The starting design is an 87-residue minibinder that lies against the helices of its target, the mini-circle protein from Actinomycetes.

Target sequence: MQLRTRVLEPSGLSLLGLVRHLAEVERSWFRNVLDGEGRRGFWKHPDGTFAEFDVETADPEEAFAVWRRECDHTRELVAAAPSLDVLGHHGEEVFSLRWILTHMIEEYARHNGHADLLREHLDGTTGE

Starting design: MILRIPAHPKASEAEKQQFYRFLERMLIAIFAQHDDWILEDVVLKNDEYILIMPGFTDAMFIQLDADIFDYIIKHLLRLLGMPDDNN

The two are predicted to dock like this:
């Protein structure tokens, strides 16, 4: 149950929610924006809003497996790209692979800091 | 190469400093694994994290990107599957 514990209100952050969020971000930027696949997110409400942080009934093994698969696919896309200047599209917005990779560094590093804080809170191991 | 990573637009100053310290620590660890890579500086200025990496090419950036994801993925895997299940 620790993976579902929400410790940073009002955002409702949890370790499991962060994993599901990262999977959604990977699919959104690489499969959809860069590669144009148009895939629906993994965890969406019927109205289309994101539900990855609603983890009450989420399966941790599914979340981890989905996230790993999306990361593996991303590495294949990057390896196959002819240059970092290839373009992805979201509506009329255009994003280079270089920009997407740079953005993902910020996304992952920021959420890794959140994961550290969440783990410290759950473990009670803050710098005493 | 000079890589400019925009800070999240809603990040507080404390969050930007925390991100900056993590980013610097991670980059030092990664660059230590590569004899020919030079990390001249990591600076937080004007809501950007600026990585100064003389001689970096796109091929090296692709490898750096992979090393960063591998570093972060290993850390998250440990948090999810390792550290607390044993205690």
């Amino acid at each position: 149950m620790q993976l579902r514990t929400r410790v940073l209100e009002p955002s409702g952050l949890s370790l499991l929610g962060l994993v599901r969020h990262l999977a959604e971000v990977e699919r959104s930027w690489f499969r959809n924006v860069l590669d144009g696949e148009g895939r629906r997110g993994f965890w969406k409400h019927p109205d289309g809003t994101f539900a990855e942080f609603d983890v009450e009934t989420a399966d941790p093994e599914e979340a981890f497996a989905v996230w790993r698969r999306e990361c593996d696919h991303t590495r294949e896309l990057v390896a196959a790209a002819p240059s970092l200047d290839v373009l992805g599209h979201h509506g009329e917005e255009v994003f280079s692979l270089r920009w997407i990779l740079t953005h993902m560094i910020e996304e992952y590093a920021r959420h890794n800091g959140h994961a550290d804080l969440l783990r410290e809170h759950l473990d009670g191991t803050t710098g005493e | 190469m000079i890589l400019r990573i925009p800070a999240h637009p809603k990040a507080s100053e404390a969050e930007k400093q925390q991100f900056y310290r993590f980013l610097e620590r991670m980059l030092i660890a990664i660059f230590a694994q590569h004899d020919d890579w030079i990390l001249e500086d990591v600076v937080l200025k004007n809501d950007e994290y600026i990585l100064i990496m003389p001689g970096f090419t796109d091929a090296m950036f692709i490898q750096l990107d992979a090393d960063i994801f591998d570093y972060i993925i290993k850390h998250l895997l440990r948090l999810l599957g390792m550290p607390d299940d044993n205690n």

Every structure and outcome here is a computational prediction, and none comes from an assay. Residues belong to the binder unless marked as the target's.

The binder's second helix supplies most of the interface. At one end, Asp58 forms a salt bridge with target Arg98. Phe61, Phe69, Ile72 and Leu76 follow a largely hydrophobic track that includes target Leu101, Met104, Tyr108 and Trp67, and His75 hydrogen-bonds to target Asp116. Alongside, Ile5 in the first strand rests on target Ile105 and Glu106, while Phe19 and Phe22 in the first helix meet around target Ala109.

## Round 1

Q: Does Asp65Tyr + His75Asn give the target a stronger partner than the starting design?

A: No, an equivalent one is predicted. In the second helix, Tyr65 keeps the aspartate's contact with target Leu101 and adds target Met104 and Ile105. Asn75 hydrogen-bonds to target Asn112, but the histidine's bond to target Asp116 is lost. Neither mutation is kept.

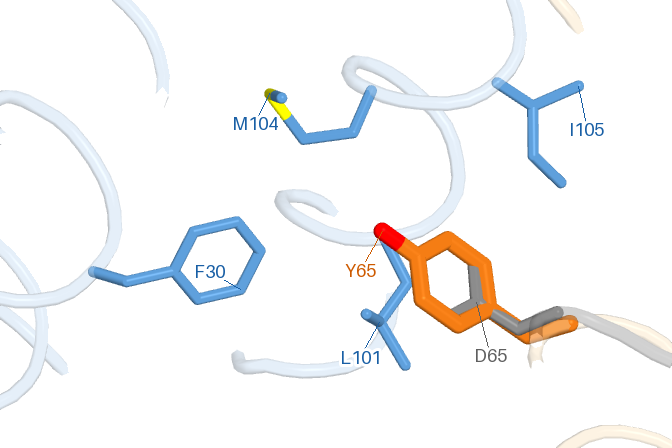
Asp65Tyr, with the old side chain gray, the new one orange, and target Phe30, Leu101, Met104 and Ile105 blue. Only one of the repeated predictions is pictured each time, with dashes for its possible hydrogen bonds; only those that persist from model to model count as bonds in the text.

## Round 2

Q: After Asp65Tyr alone, does the binder bind more or less avidly?

A: Apparently neither; modelled binding looks unchanged. The ring makes the same extra contacts without benefit, which suggests that His75Asn hides no gain in Round 1. The starting design remains the running best.

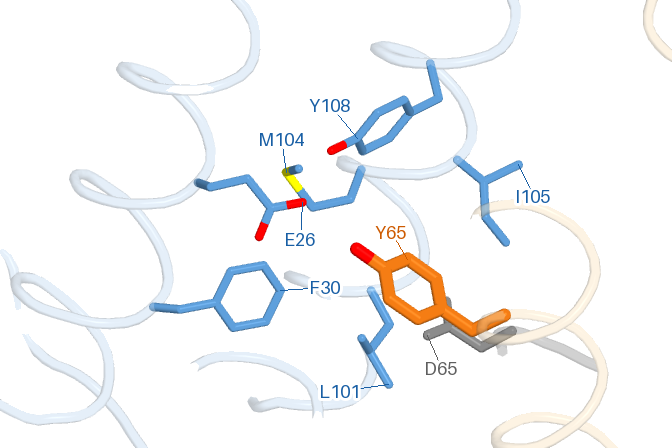
Asp65Tyr among target Glu26, Leu101, Met104, Ile105 and Tyr108.

## Round 3

Q: What's the likely effect of Asp84Pro?

A: Likely no real change in predicted binding. Neither residue at this loop position touches the target steadily, although neighbouring Asp85 now meets target Arg68. The mutation is dropped.

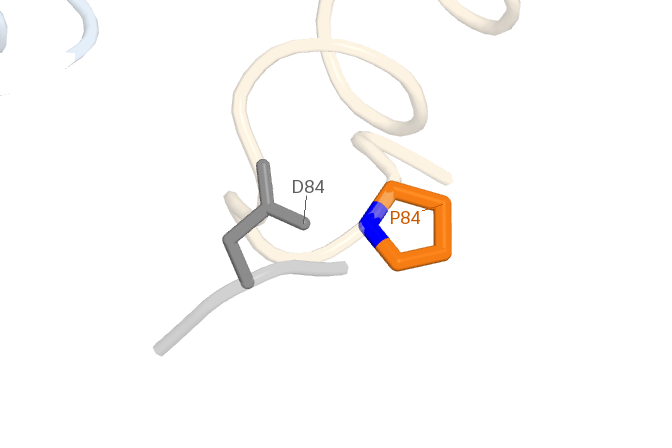
Asp84Pro, with the old binder laid onto the new pose and no target residue close enough to draw.

## Round 4

Q: Is complex formation favoured or disfavoured by Ile5Ser + Asp58Tyr?

A: Strongly disfavoured, in the prediction. The pair removes both the isoleucine that lies against target Ile105 and the charge that pairs with target Arg98. The variant cannot be placed reliably on the target, so its contacts are unknown, and neither mutation can be blamed alone. Both are discarded.

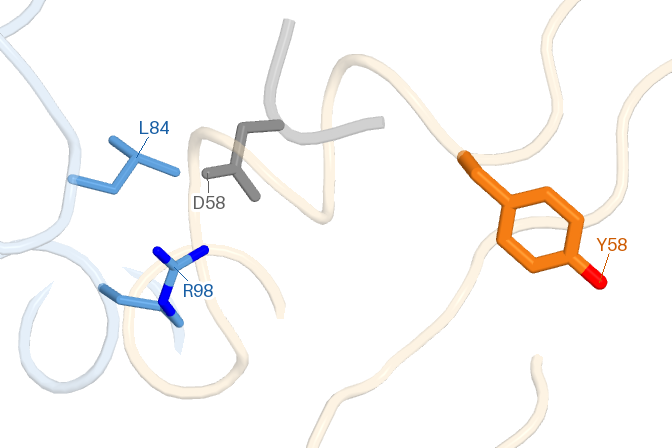
Asp58Tyr near target Leu84 and Arg98, with the variant laid onto the earlier design's pose.

## Round 5

Q: What would you expect if Leu77Lys were applied to the binder?

A: Expect stronger binding, probably. Late in the second helix, lysine keeps the leucine's contact with target Phe64, as its long hydrocarbon stem allows. Farther away, His8 gains a backbone hydrogen bond to target Glu106 and Phe19 shifts onto target Gly113 and His114, while some other packing is lost. The local contacts do not explain the gain. This variant becomes the running best.

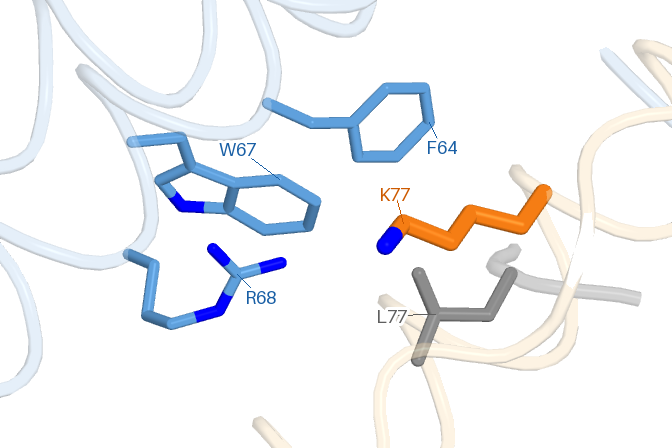
Leu77Lys beside target Phe64, Trp67 and Arg68.

## Round 6

Q: Does Met82Asn give the target a stronger partner than the running best?

A: No, an equivalent one, as computed. The loop methionine lies against target Pro60, Glu61 and Phe64, whereas asparagine makes no lasting contact, so that packing seems dispensable. Met82 stays.

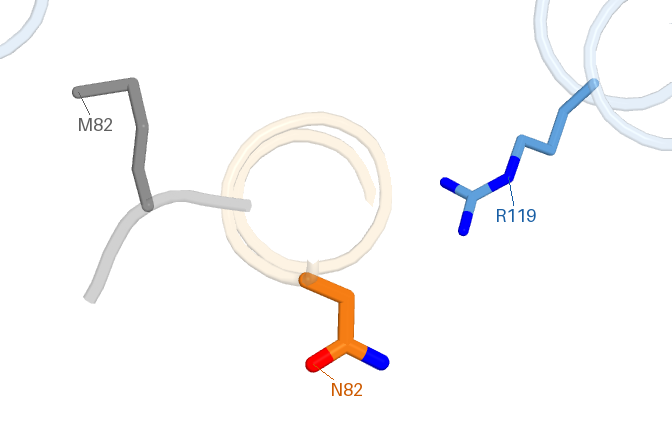
Met82Asn and target Arg119, with the old binder laid onto the new pose.

## Round 7

Q: After Arg78Asp, does the binder bind more or less avidly?

A: Less avidly, the prediction suggests. Neither residue at this second-helix position holds a contact with the target, so contacts do not explain the loss. Reversing the charge may upset longer-range electrostatics or the helix itself. Arg78 stays.

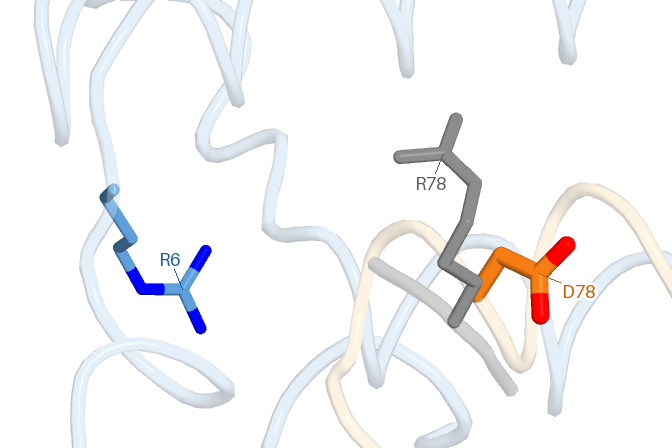
Arg78Asp with target Arg6.

## Round 8

Q: What's the likely effect of Ile5Val + Asp65Asn?

A: Likely no real change in computed binding. Valine covers target Thr102, Ile105 and Glu106 as isoleucine does, and Asn65 still meets target Leu101. The conservative pair is tolerated but not kept.

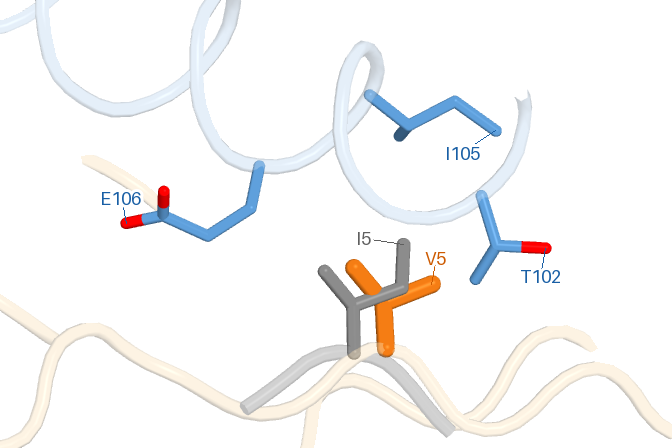
Ile5Val against target Thr102, Ile105 and Glu106.

## Round 9

Q: Is complex formation favoured or disfavoured by Ala66Ile?

A: Neither; predicted formation is about the same. Alanine in the second helix only grazes target Arg75, and isoleucine rests against it more fully, to no evident advantage. Ala66 stays.

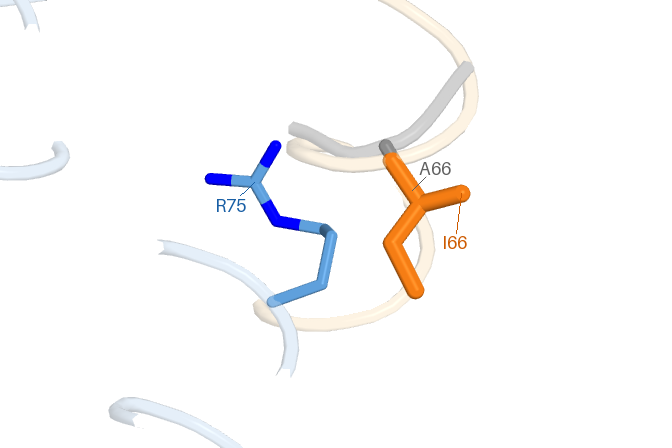
Ala66Ile beside target Arg75.

## Round 10

Q: What would you expect from Arg4Thr?

A: Expect weaker binding, likely. Both residues only brush target Thr102 from the first strand. However, Ile5 loses its contact with that residue, His8 its bond to target Glu106, and Phe19 its contact with target Gly113. Arginine may help seat this region indirectly, and it is retained.

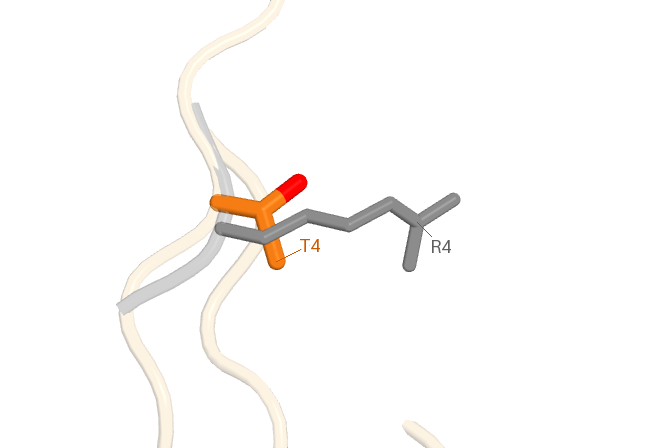
Arg4Thr, with no target residue close enough to draw.

## Round 11

Q: With Lys77 in place, does Asp65Tyr give the target a stronger partner than the running best?

A: Yes, a stronger partner is predicted. Where aspartate meets only target Leu101, tyrosine also lies against target Phe30, Met104 and Tyr108 and hydrogen-bonds to target Glu26. That bond is absent in Rounds 1 and 2, so the ring probably pays off when its hydroxyl finds a partner. The contacts do not show why Lys77 changes the fit. Tyr65 is carried forward.

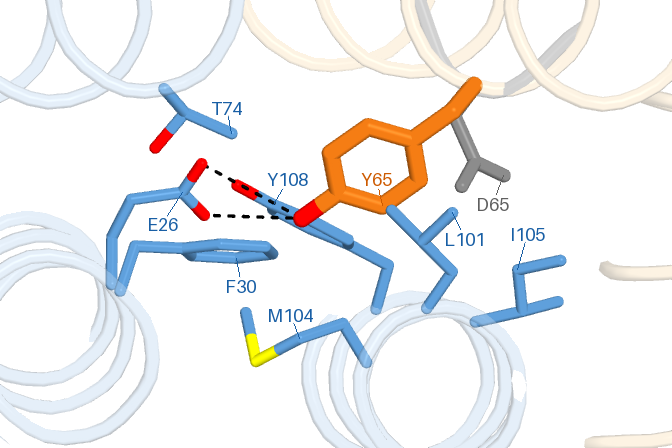
Asp65Tyr among target Glu26, Phe30, Leu101, Met104 and Tyr108.

## Round 12

Q: After Asp58Leu, does the binder bind more or less avidly?

A: Far less avidly, as modelled. Leucine still touches target Leu84, but gives up the salt bridge to target Arg98 and offers no polar interaction in its place, a plausible cause. Ile62 also loses target Leu84, and Tyr65 slips from target Tyr108 toward target Ile105. Asp58 stays.

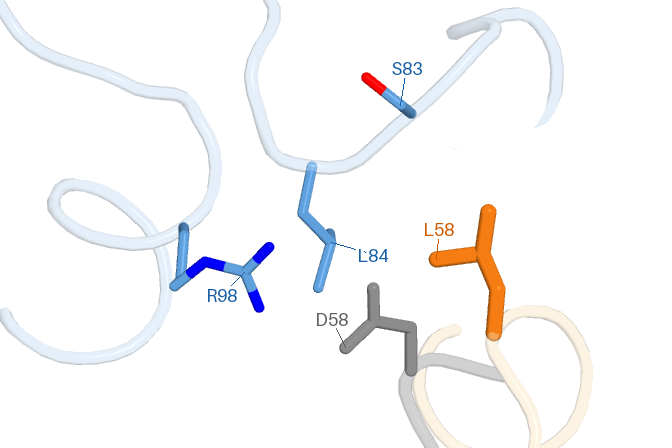
Asp58Leu near target Ser83, Leu84 and Arg98.

## Round 13

Q: What's the likely effect of Phe19Thr?

A: Likely no real change in predicted binding. Threonine keeps the contact with target Arg110 and trades target Gly113 and His114 for target Ala109. An aromatic ring seems unnecessary here, though the running best keeps Phe19.

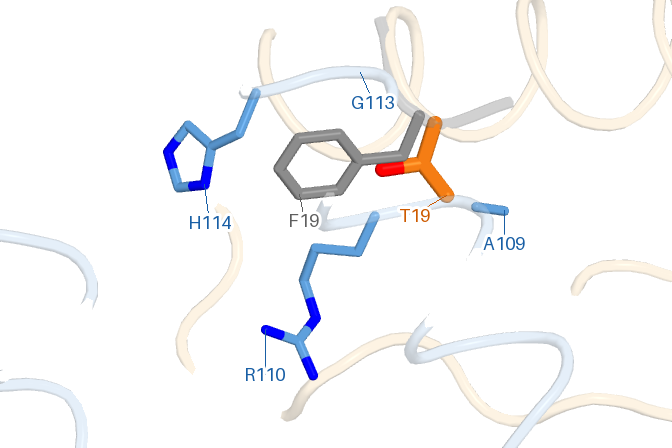
Phe19Thr against target Ala109, Arg110, Gly113 and His114.

## Round 14

Q: Is complex formation favoured or disfavoured by Met82Trp?

A: Heavily disfavoured, as computed. Tryptophan meets target Pro60, Glu61 and Phe64 just as methionine does, but distant Tyr65 loses its bond to target Glu26, and Phe19 shifts. The bulky ring may nudge the whole binder out of position. The mutation is rejected.

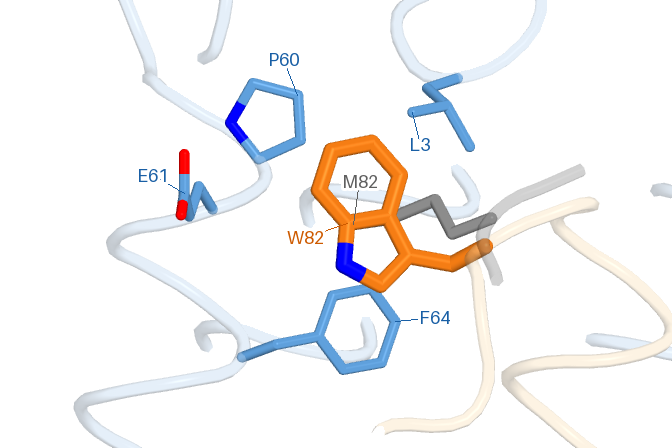
Met82Trp beside target Leu3, Pro60, Glu61 and Phe64.

## Round 15

Q: What would you expect if Ala7Val were applied?

A: Expect roughly unchanged binding. The loop alanine skims target Glu106, and valine has no stable contact. His8 loses its bond to target Glu106 amid other shifts, so that bond appears not to be essential. Ala7 stays.

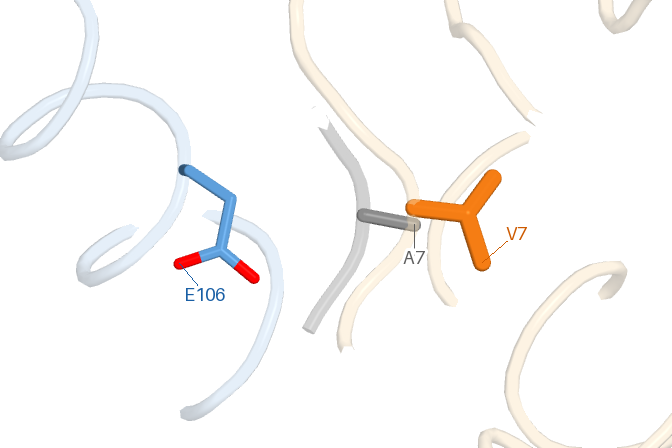
Ala7Val near target Glu106.

## Round 16

Q: Does Ile72Ser give the target a stronger partner than the running best?

A: Yes, a stronger one, by prediction. Serine keeps the contacts with target Trp67 and Tyr108 and hydrogen-bonds to target Asn112, which isoleucine merely leans on. A hydroxyl probably suits that amide better than a hydrocarbon does. Although Ile5 loses some packing, Ser72 joins the running best.

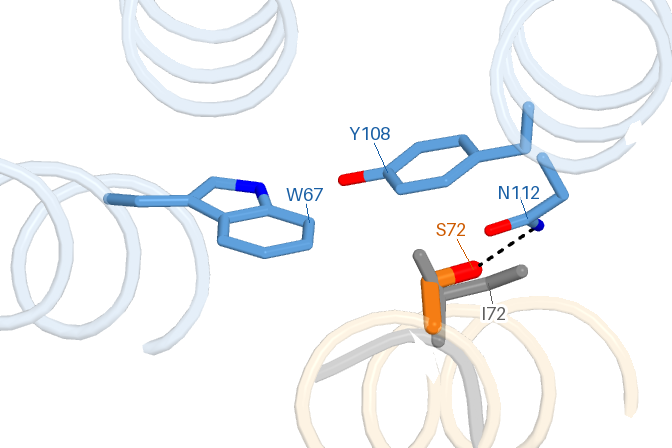
Ile72Ser among target Trp67, Tyr108 and Asn112.

## Round 17

Q: After Gln18Arg + Phe69Gln, does the binder bind more or less avidly?

A: More avidly, it seems from the prediction. In the first helix, Gln18 scarcely reaches target Leu117, whereas arginine lies along target Gly113 and Leu117 and forms a salt bridge with target Glu120. Phe69 rests on target Trp67, Arg68 and Cys71; glutamine touches target Cys71 and Tyr108 and hydrogen-bonds to target Glu26 and Arg75. Both mutations give charged target residues polar partners, and either could account for the gain. Both are kept.

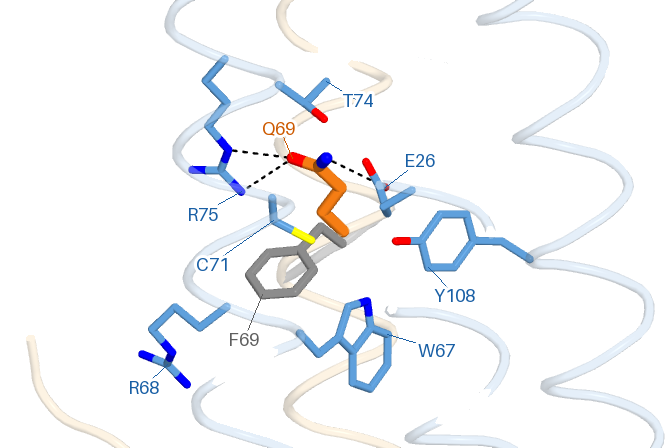
Phe69Gln among target Glu26, Trp67, Arg68, Cys71, Arg75 and Tyr108.

## Round 18

Q: What's the likely effect of Asp58Tyr alone?

A: Likely no real change in modelled binding. Tyrosine loses the salt bridge to target Arg98, but rests on target Ser83 and Leu84 and hydrogen-bonds to the backbone of target Ala81, perhaps compensating as leucine cannot. This casts suspicion on Ile5Ser in Round 4, although the background differs. Asp58 stays.

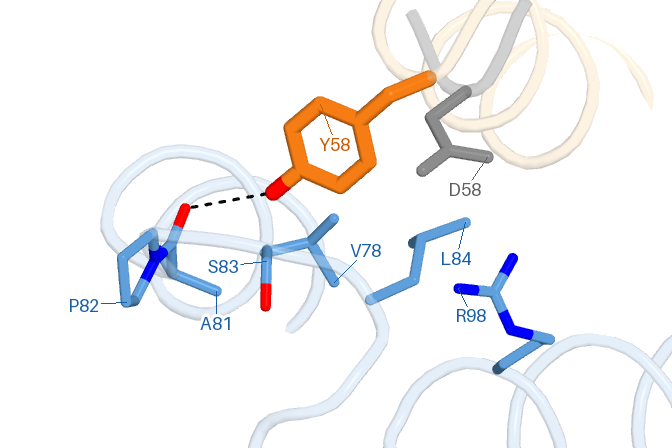
Asp58Tyr near target Ala81, Ser83, Leu84 and Arg98.

## The overall best

The best design carries Gln18Arg + Asp65Tyr + Phe69Gln + Ile72Ser + Leu77Lys. It ranks far above the start, and its interface is predicted with confidence.

Final design: MILRIPAHPKASEAEKQRFYRFLERMLIAIFAQHDDWILEDVVLKNDEYILIMPGFTDAMFIQLYADIQDYSIKHLKRLLGMPDDNN

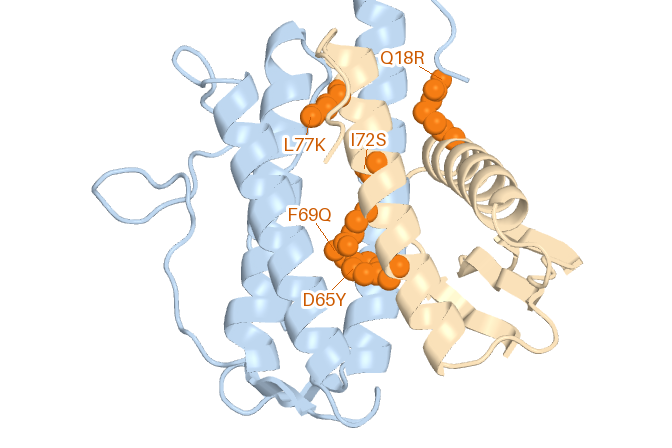
The whole final complex, with the target pale blue, the binder pale orange and the side chains that differ from the start as orange spheres.

The predictions favour a second helix that combines hydrophobic packing, from Phe61, Ile62, Ile68, Ile73, Leu76 and Leu80, with well-placed polar groups. They prefer lysine at 77 and, with it, a tyrosine at 65 that reaches target Glu26, along with a small hydrogen-bonding residue at 72 facing target Asn112. Arginine at 18 and glutamine at 69 are favoured as a pair, engaging target Glu120, Glu26 and Arg75. Position 58 seems to need a side chain that can make a polar link, and position 5 probably a branched hydrophobic one.

The predictions argue against leucine at 58, tryptophan at 82 and the pair Ile5Ser + Asp58Tyr. They also disfavour Arg4Thr and Arg78Asp, even though those arginines hardly meet the target.